# Mutating a minibinder against a Hyphomonadaceae peroxidase

Target, a peroxidase from Hyphomonadaceae: MSVYPSLPPRASLEDLFRHFPTGVAPLMQLHDELLRSDGPLSVGERELIAAYVSVLNACEYCFGAHRTMAIAFGVDPDLIDALVKDFDAAPVEPKMRALLSYAAKVTRRESILPSDMRAILDTGGTEEMAHITLMTASLYNLMNRVVDGAGLSAKLSYETPDSTELQRKRESNYTNWGRRAGFLPPA

Starting binder, 94 residues: MSSSSASRREALRALDEIYAELLAEARDSDDGDLVDEFRRLYRAFRRNGTPEVRHRLLVQALILEVTVSSSGDRALAQSFHRIFHALKDFFREF

Predicted starting complex, target first:
């Protein structure tokens, strides 16, 4: 339930940002730069990092949203669910395992060691991939706190969306979402 | 404002009822073995509900909802969904 008296009891993130737009515009721009721009990790891989951080923080809202986005950008739903069930047993590629392990340590606030970077490099990963992972994980630790701190709600389904919905997700970005939802000004 | 001891005890009884219903659903499910860690964490919460135990309990509830949803056990998944939100409500208040 939302803790804001001026918002609906079952407020969404769109409700919060529409009513309180301070800081929202640069936050959406940061999402697009980290999660939608060209880079060394695919959009699906970055959305998977966001989803994994969110489940580690018990943020149902953000996990459901970013699981759906990862699927829309080509991540196998069975892989996501396997990672959540048992990270050590999941059939994830060694590079992604090293990056997700790094994201998990950041999220749990464990000490980061030179061996964490070496594990990434030994799989053929790069410092740039590690940096994007660090920034994405940090962003979703922020977002998990925004959602949970406001007491936001979403109706979630862990069923795969139909192909039309997936296509709409692939054609969108976070700034365009803000414009359509009315919490960002027109371009 | 903090809630009274009577209010906390009543809320805790309601939470224990949801937990008992979850265990009953798990007994009837092919995925019932998955609840063992959750049961251990719930017992730990009832003995001494430190912030760490509370957080782990919420994480485990969400993990299990996802896991059993993936296996197609909708009734058990809904039981984990219910207790996840009941736990959040209890922890926010008490």
């Amino acid at each position: 339930m939302s803790v804001y008296p001026s918002l609906p009891p079952r407020a969404s993130l769109e409700d919060l940002f529409r009513h309180f737009p301070t800081g929202v515009a640069p936050l959406m721009q940061l999402h697009d730069e980290l999660l939608r721009s060209d880079g060394p990790l695919s959009v699906g891989e970055r959305e998977l990092i966001a989803a994994y951080v969110s489940v580690l923080n018990a943020c149902e809202y953000c996990f459901g949203a970013h699981r759906t986005m990862a699927i829309a950008f080509g991540v196998d739903p069975d892989l996501i669910d396997a990672l959540v069930k048992d990270f050590d047993a999941a059939p994830v590629e060694p590079k992604m395992r090293a990056l997700l392990s790094y994201a998990a340590k950041v999220t749990r606030r464990e000490s980061i060691l030179p061996s964490d970077m070496r594990a990434i490099l030994d799989t053929g990963g790069t410092e740039e991939m590690a940096h994007i992972t660090l920034m994405t994980a940090s962003l979703y630790n922020l977002m998990n706190r925004v959602v949970d701190g406001a007491g936001l709600s979403a109706k979630l389904s862990y069923e795969t969306p139909d192909s039309t919905e997936l296509q709409r997700k692939r054609e969108s970005n976070y700034t365009n979402w803000g414009r359509r939802a009315g919490f960002l000004p027109p371009a | 404002m903090s809630s009274s001891s009577a209010s906390r005890r009543e809320a805790l009884r309601a939470l224990d009822e949801i937990y008992a219903e979850l265990l009953a659903e798990a007994r009837d499910s092919d995925d019932g073995d998955l609840v063992d860690e959750f049961r251990r964490l719930y017992r730990a919460f009832r003995r001494n509900g430190t912030p760490e135990v509370r957080h782990r309990l919420l994480v485990q509830a969400l993990i299990l909802e996802v896991t059993v949803s993936s296996s197609g056990d909708r009734a058990l998944a809904q039981s984990f969904h219910r207790i996840f939100h009941a736990l959040k409500d209890f922890f926010r208040e008490f």

The binder's third and fourth helices face a site combining nonpolar target residues (Val55, Ala58, Phe63, Val84, Tyr158) with charged ones (Glu60, Asp81, Lys85, Glu159). All structures and binding effects here come from computer prediction, not laboratory measurement.

Each candidate is made from, and compared with, the working design, the best so far. Residues belong to the binder unless assigned to the target.

## Candidate 1: p.His55Gln

What does glutamine do at this helix 3 position?

Result: Predicted affinity is about unchanged, and the mutation is not kept. His55 hydrogen-bonds to the backbone of target Leu56 and packs against target Asn57. Glutamine only grazes them, while Ser69 gains contact with target Tyr158.

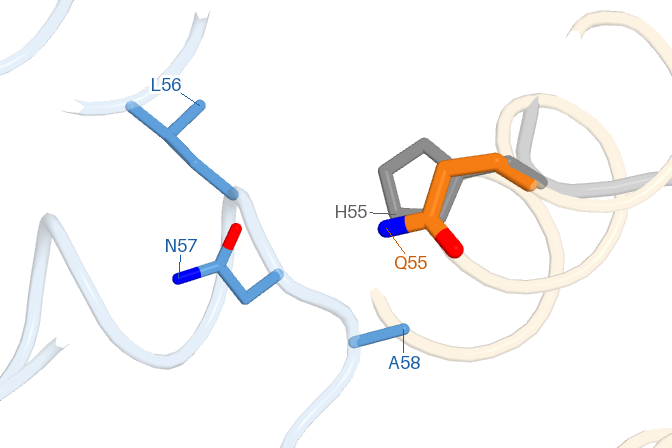
p.His55Gln beside target Leu56, Asn57 and Ala58, with the old side chain gray, the new one orange and target residues blue. Dashes in these pictures mark polar contacts in a single prediction; the text counts only contacts that most of the models share.

## Candidate 2: p.Leu58Ala

What follows from shortening this helix 3 leucine?

Result: Modelled binding holds steady, and leucine stays. Either side chain merely brushes target Ala58, so the bulk probably adds little.

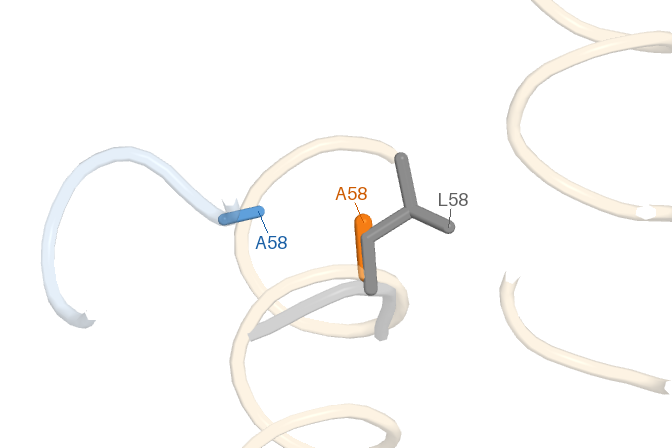
p.Leu58Ala beside target Ala58.

## Candidate 3: p.Leu62Ser

How does serine compare with leucine one turn further along?

Result: The mutation is predicted to diminish binding sharply and is discarded. Leu62 packs against target Val55, Ala58 and Glu60; with serine, the binder cannot be placed reliably. A small polar side chain probably leaves this largely nonpolar patch unfilled.

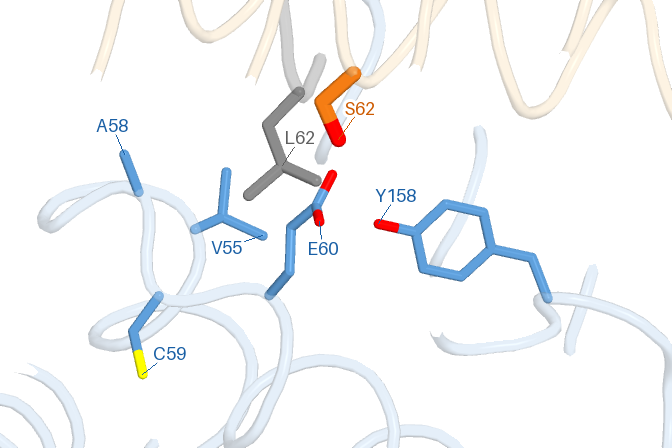
p.Leu62Ser with target Val55, Ala58 and Glu60.

## Candidate 4: p.Glu65Arg

What does reversing this helix 3 charge do?

Result: Predicted affinity increases, and this becomes the working design. Glu65 sits near the like-charged target Glu60. Arginine forms a salt bridge with it, hydrogen-bonds to the backbone of target Leu156 and still packs against target Tyr158. Replacing repulsion with attraction likely explains the gain. Asp31 also pairs with target Lys85.

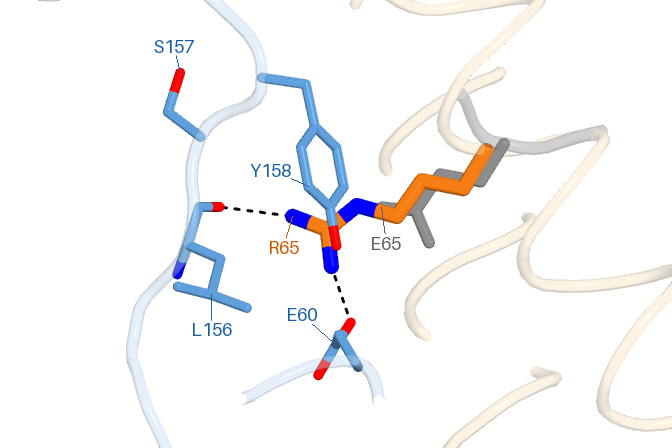
p.Glu65Arg among target Glu60, Leu156 and Tyr158.

## Candidate 5: p.His55Glu, p.Thr67Ile, p.Arg92His

How do these mutations in helices 3 and 4 combine?

Result: The modelled interface deteriorates greatly, and none is kept. Glu55 loses histidine's hydrogen bond, His92 loses arginine's faint contact with target Met1 and Val3, and Ile67 still meets target Lys85. The Asp31 salt bridge goes, as does packing on target Val84 by Val66 and on target Asp81 by Ser70. No single cause is isolated.

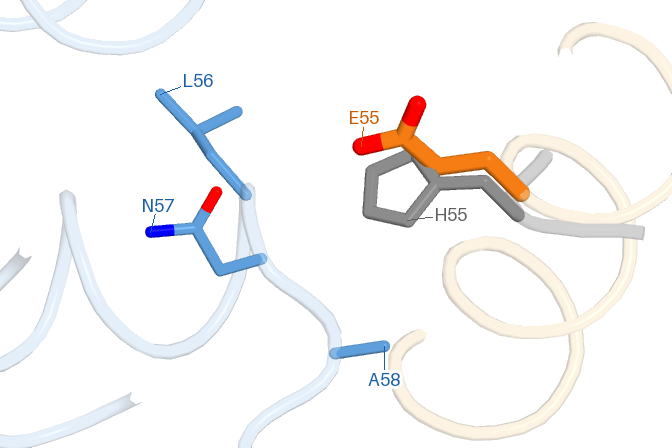
p.His55Glu beside target Leu56, Asn57 and Ala58.

## Candidate 6: p.Leu62Arg, p.Ile63Thr, p.Ser70Gln

What happens with these polar substitutions along helix 3?

Result: Predicted affinity decreases steeply, so the set is dropped. The original residues contact target Val55, Ala58, Glu60, Val84 and Asp81; the candidate has no dependable bound arrangement. Losing Leu62 may suffice, as with serine, but the other mutations could contribute.

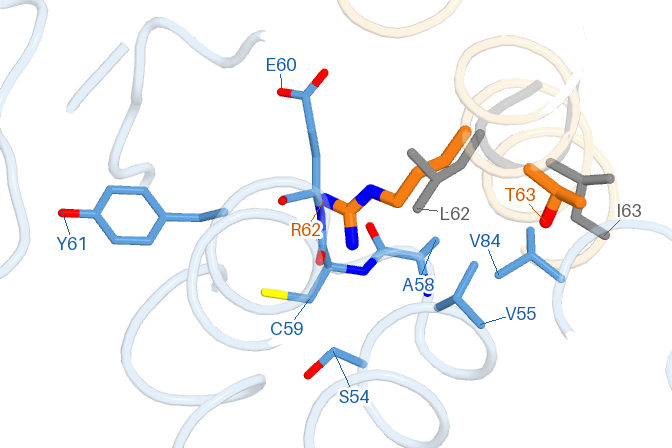
p.Leu62Arg and p.Ile63Thr laid onto the earlier design's pose, near target Val55, Ala58, Glu60 and Val84.

## Candidate 7: p.Val59Ile

What does one more carbon do here in helix 3?

Result: It is predicted to diminish binding, and valine stays. Isoleucine retains valine's packing on target Ala58 and also reaches target Leu56. These contacts do not explain the loss, though the space may be tight.

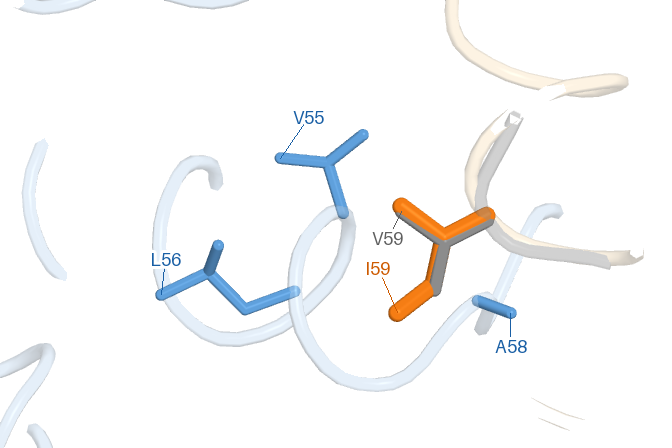
p.Val59Ile near target Val55, Leu56 and Ala58.

## Candidate 8: p.Asp30Pro

Does proline in this loop matter?

Result: Predicted affinity stays level, and the mutation is set aside. Neither residue makes lasting contact with the target.

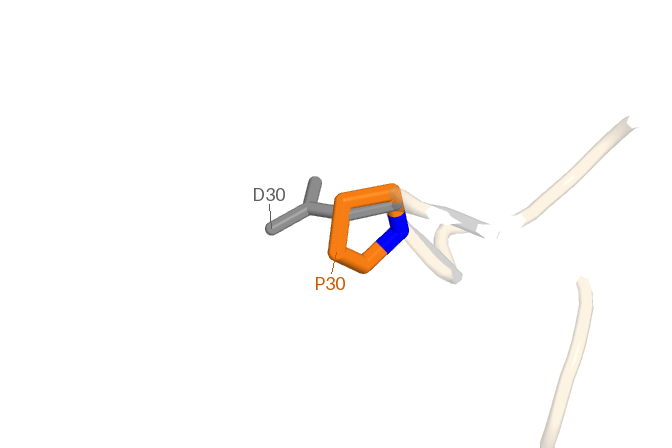
p.Asp30Pro, with no target residue close enough to draw.

## Candidate 9: p.Ser4Thr

What does an extra methyl group do in helix 1?

Result: The modelled interface is essentially unaffected, and serine stays. Both residues lie outside the interface.

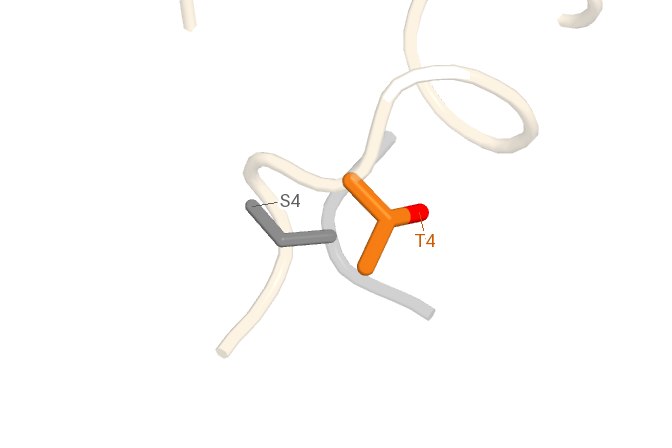
p.Ser4Thr, with no target residue in drawing range.

## Candidate 10: p.Val66Thr

How does threonine compare with the similarly shaped valine in helix 3?

Result: Predicted affinity decreases, so valine remains. Val66 packs against target Phe63, Asp81, Val84 and Tyr158; threonine keeps only target Phe63. The His81 hydrogen bond to target Glu60 and the Asp31 salt bridge also vanish. A hydroxyl probably suits this mostly hydrophobic pocket poorly.

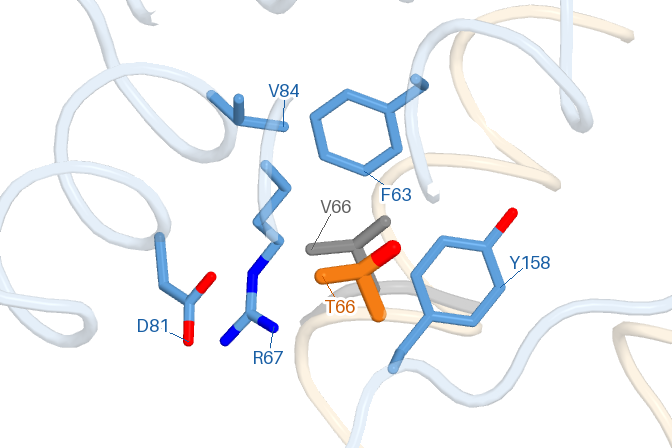
p.Val66Thr among target Phe63, Asp81, Val84 and Tyr158.

## Candidate 11: p.Ser5Ala

What does removing this helix 1 hydroxyl do?

Result: Computed binding barely moves, and the working design stands. Neither side chain steadily engages the target.

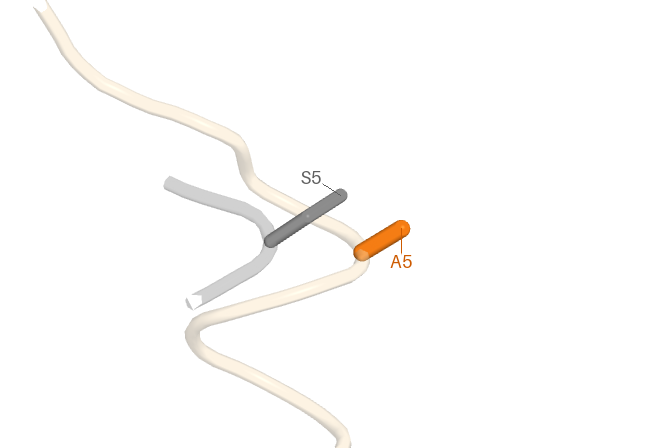
p.Ser5Ala, with no target residue near enough to show.

## Candidate 12: p.Leu34Asn, p.Thr67Asp, p.Arg92Ala

How does this set, spanning helices 2 to 4, fare?

Result: It is predicted to diminish binding substantially and is dropped. Asp67 adds a salt bridge with target Lys85, but Asp31 loses its own, and Asn34 only skims the lysine that Leu34 packed against. Ala92 leaves the target, and Val66 and Ser70 lose packing as in candidate 5. The cause is unresolved, but a new salt bridge evidently guarantees no predicted gain.

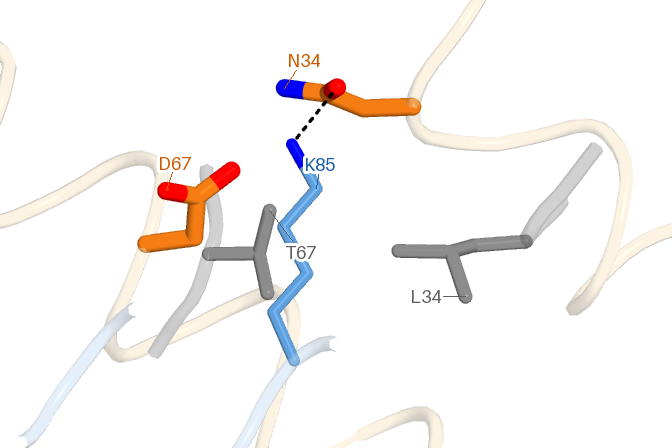
p.Thr67Asp and p.Leu34Asn around target Lys85.

## Candidate 13: p.Ser5Ala, p.Ser69His, p.Ser70Ala

What comes of replacing these serines in helices 1 and 3?

Result: The modelled interface improves, and all three mutations enter the working design. His69 keeps serine's packing on target Tyr158 and extends to target Glu159, packing against it and forming a hydrogen bond. Ala70 gives up a hydrogen bond to target Asp81 but still packs there. Since p.Ser5Ala is neutral alone and makes no contact, the gain probably comes from position 69, 70 or both.

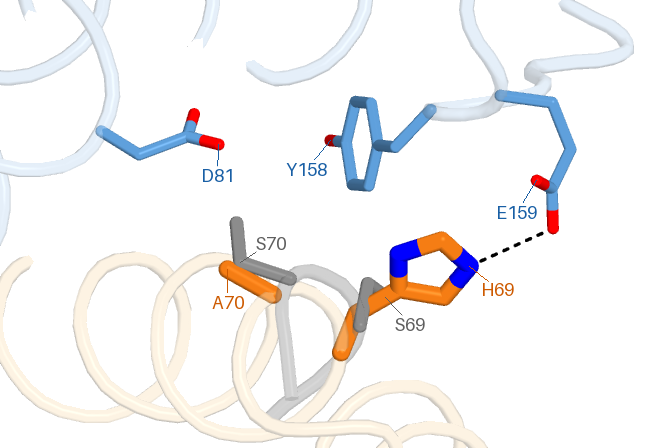
p.Ser69His and p.Ser70Ala with target Asp81, Tyr158 and Glu159.

## Candidate 14: p.Glu17Arg, p.His55Gln, p.Arg74Lys

What do these swaps in helices 1, 3 and 4 do together?

Result: Predicted affinity is much the same, and none is adopted. Position 17 stays off the target, Gln55 shifts the backbone hydrogen bond from target Leu56 to Asn57, and Lys74 preserves the salt bridge with target Glu159. Similar chemistry seems to do similar work.

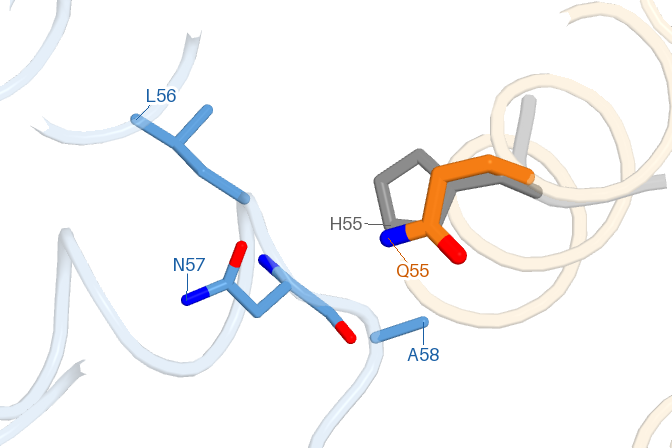
p.His55Gln near target Leu56, Asn57 and Ala58.

## Candidate 15: p.His55Gln, p.Thr67Ser, p.Ile83Gln

What if Gln55 comes with these mutations in helices 3 and 4?

Result: The modelled interface deteriorates markedly, and the set is discarded. Gln55 again bonds to target Asn57, but Ser67 scarcely reaches target Lys85. Despite gains elsewhere, His69 loses its hydrogen bond and Ala70 its packing. Position 83 has no steady target contact, though glutamine could disturb the binder's fold. Gln55 is tolerated in other candidates, so the other mutations are likelier causes.

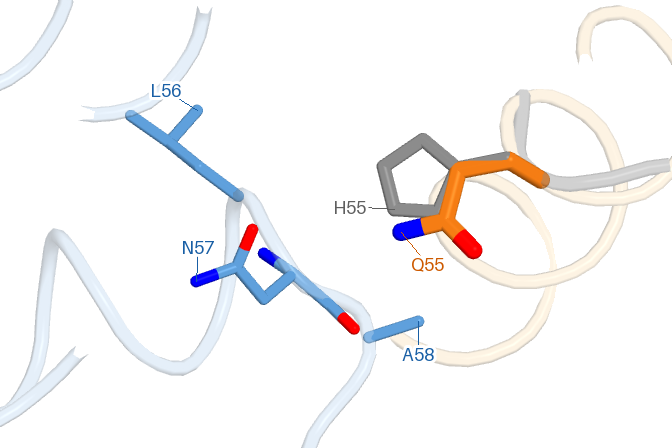
p.His55Gln with target Leu56, Asn57 and Ala58.

## Candidate 16: p.Leu34Val, p.His55Arg, p.Ile63Leu

How do two hydrophobic swaps and an arginine in helices 2 and 3 fare?

Result: Predicted affinity decreases greatly, and none is kept. Val34 loses a light contact with target Lys85, and Arg55 forfeits the backbone hydrogen bond, although Leu63 reaches target Val55 as well as Val84. The Asp31 salt bridge, Val59 packing and His69 hydrogen bond also disappear. The mutations' separate effects are unknown.

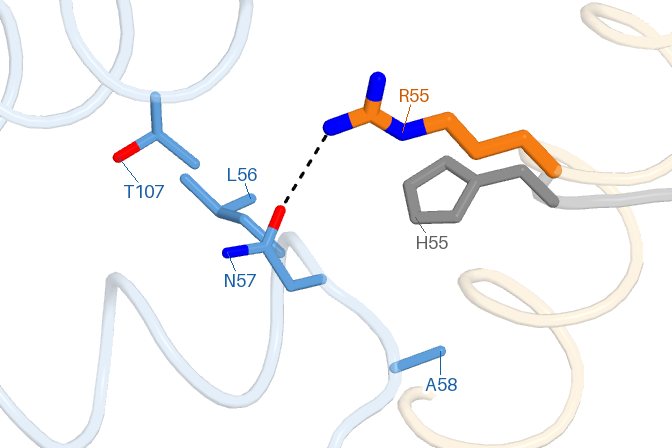
p.His55Arg near target Leu56, Asn57 and Ala58.

## Candidate 17: p.His55Gln

What does glutamine alone do in the current working design?

Result: Modelled binding is comparable, and histidine stays. The hydrogen bond moves from the backbone of target Leu56 to that of Asn57, suggesting that either side chain suits this spot.

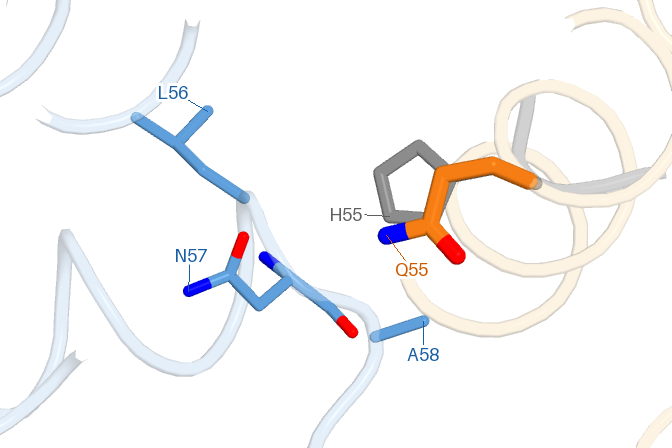
p.His55Gln alongside target Leu56, Asn57 and Ala58.

## The final design

Candidate 13 is the best overall, carrying p.Ser5Ala, p.Glu65Arg, p.Ser69His and p.Ser70Ala. It is predicted to bind far better than the starting binder, with a confidently modelled interface.

Final sequence: MSSSAASRREALRALDEIYAELLAEARDSDDGDLVDEFRRLYRAFRRNGTPEVRHRLLVQALILRVTVHASGDRALAQSFHRIFHALKDFFREF

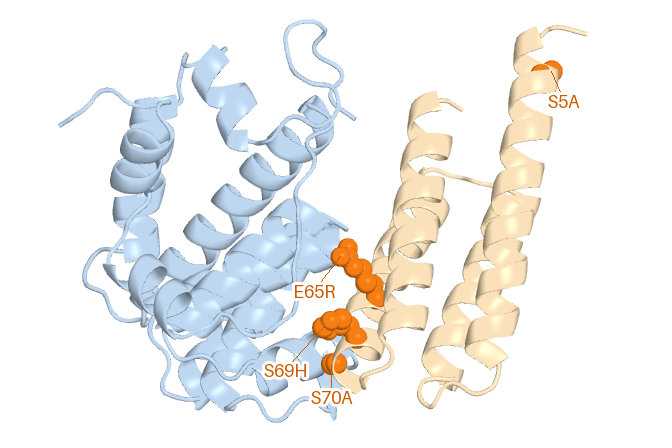
The whole final complex, with the target pale blue, the binder pale orange and side chains that differ from the start as orange spheres.

## What this target wants

The predictions favor a hydrophobic centre on helix 3: Leu62 against target Val55 and Ala58, and Val66 against target Phe63, Val84 and Tyr158, flanked by Val59 and Ile63.

Around it, they favor positive charges and hydrogen-bonding side chains facing the target's acids. Arg65, His81 and His85 meet target Glu60, while His69 and arginine or lysine at 74 meet target Glu159. Lys88 pairs with target Asp148 and Asp31 with target Lys85, although neither is tested by mutation. Position 55 accepts histidine or glutamine, and alanine serves at 70 alongside His69.

The predictions argue against polar residues at 62 or 66, isoleucine at 59 and an acid at 65. Thr67 is prudent to keep, since every candidate replacing it fares much worse in the model, though always with other mutations present.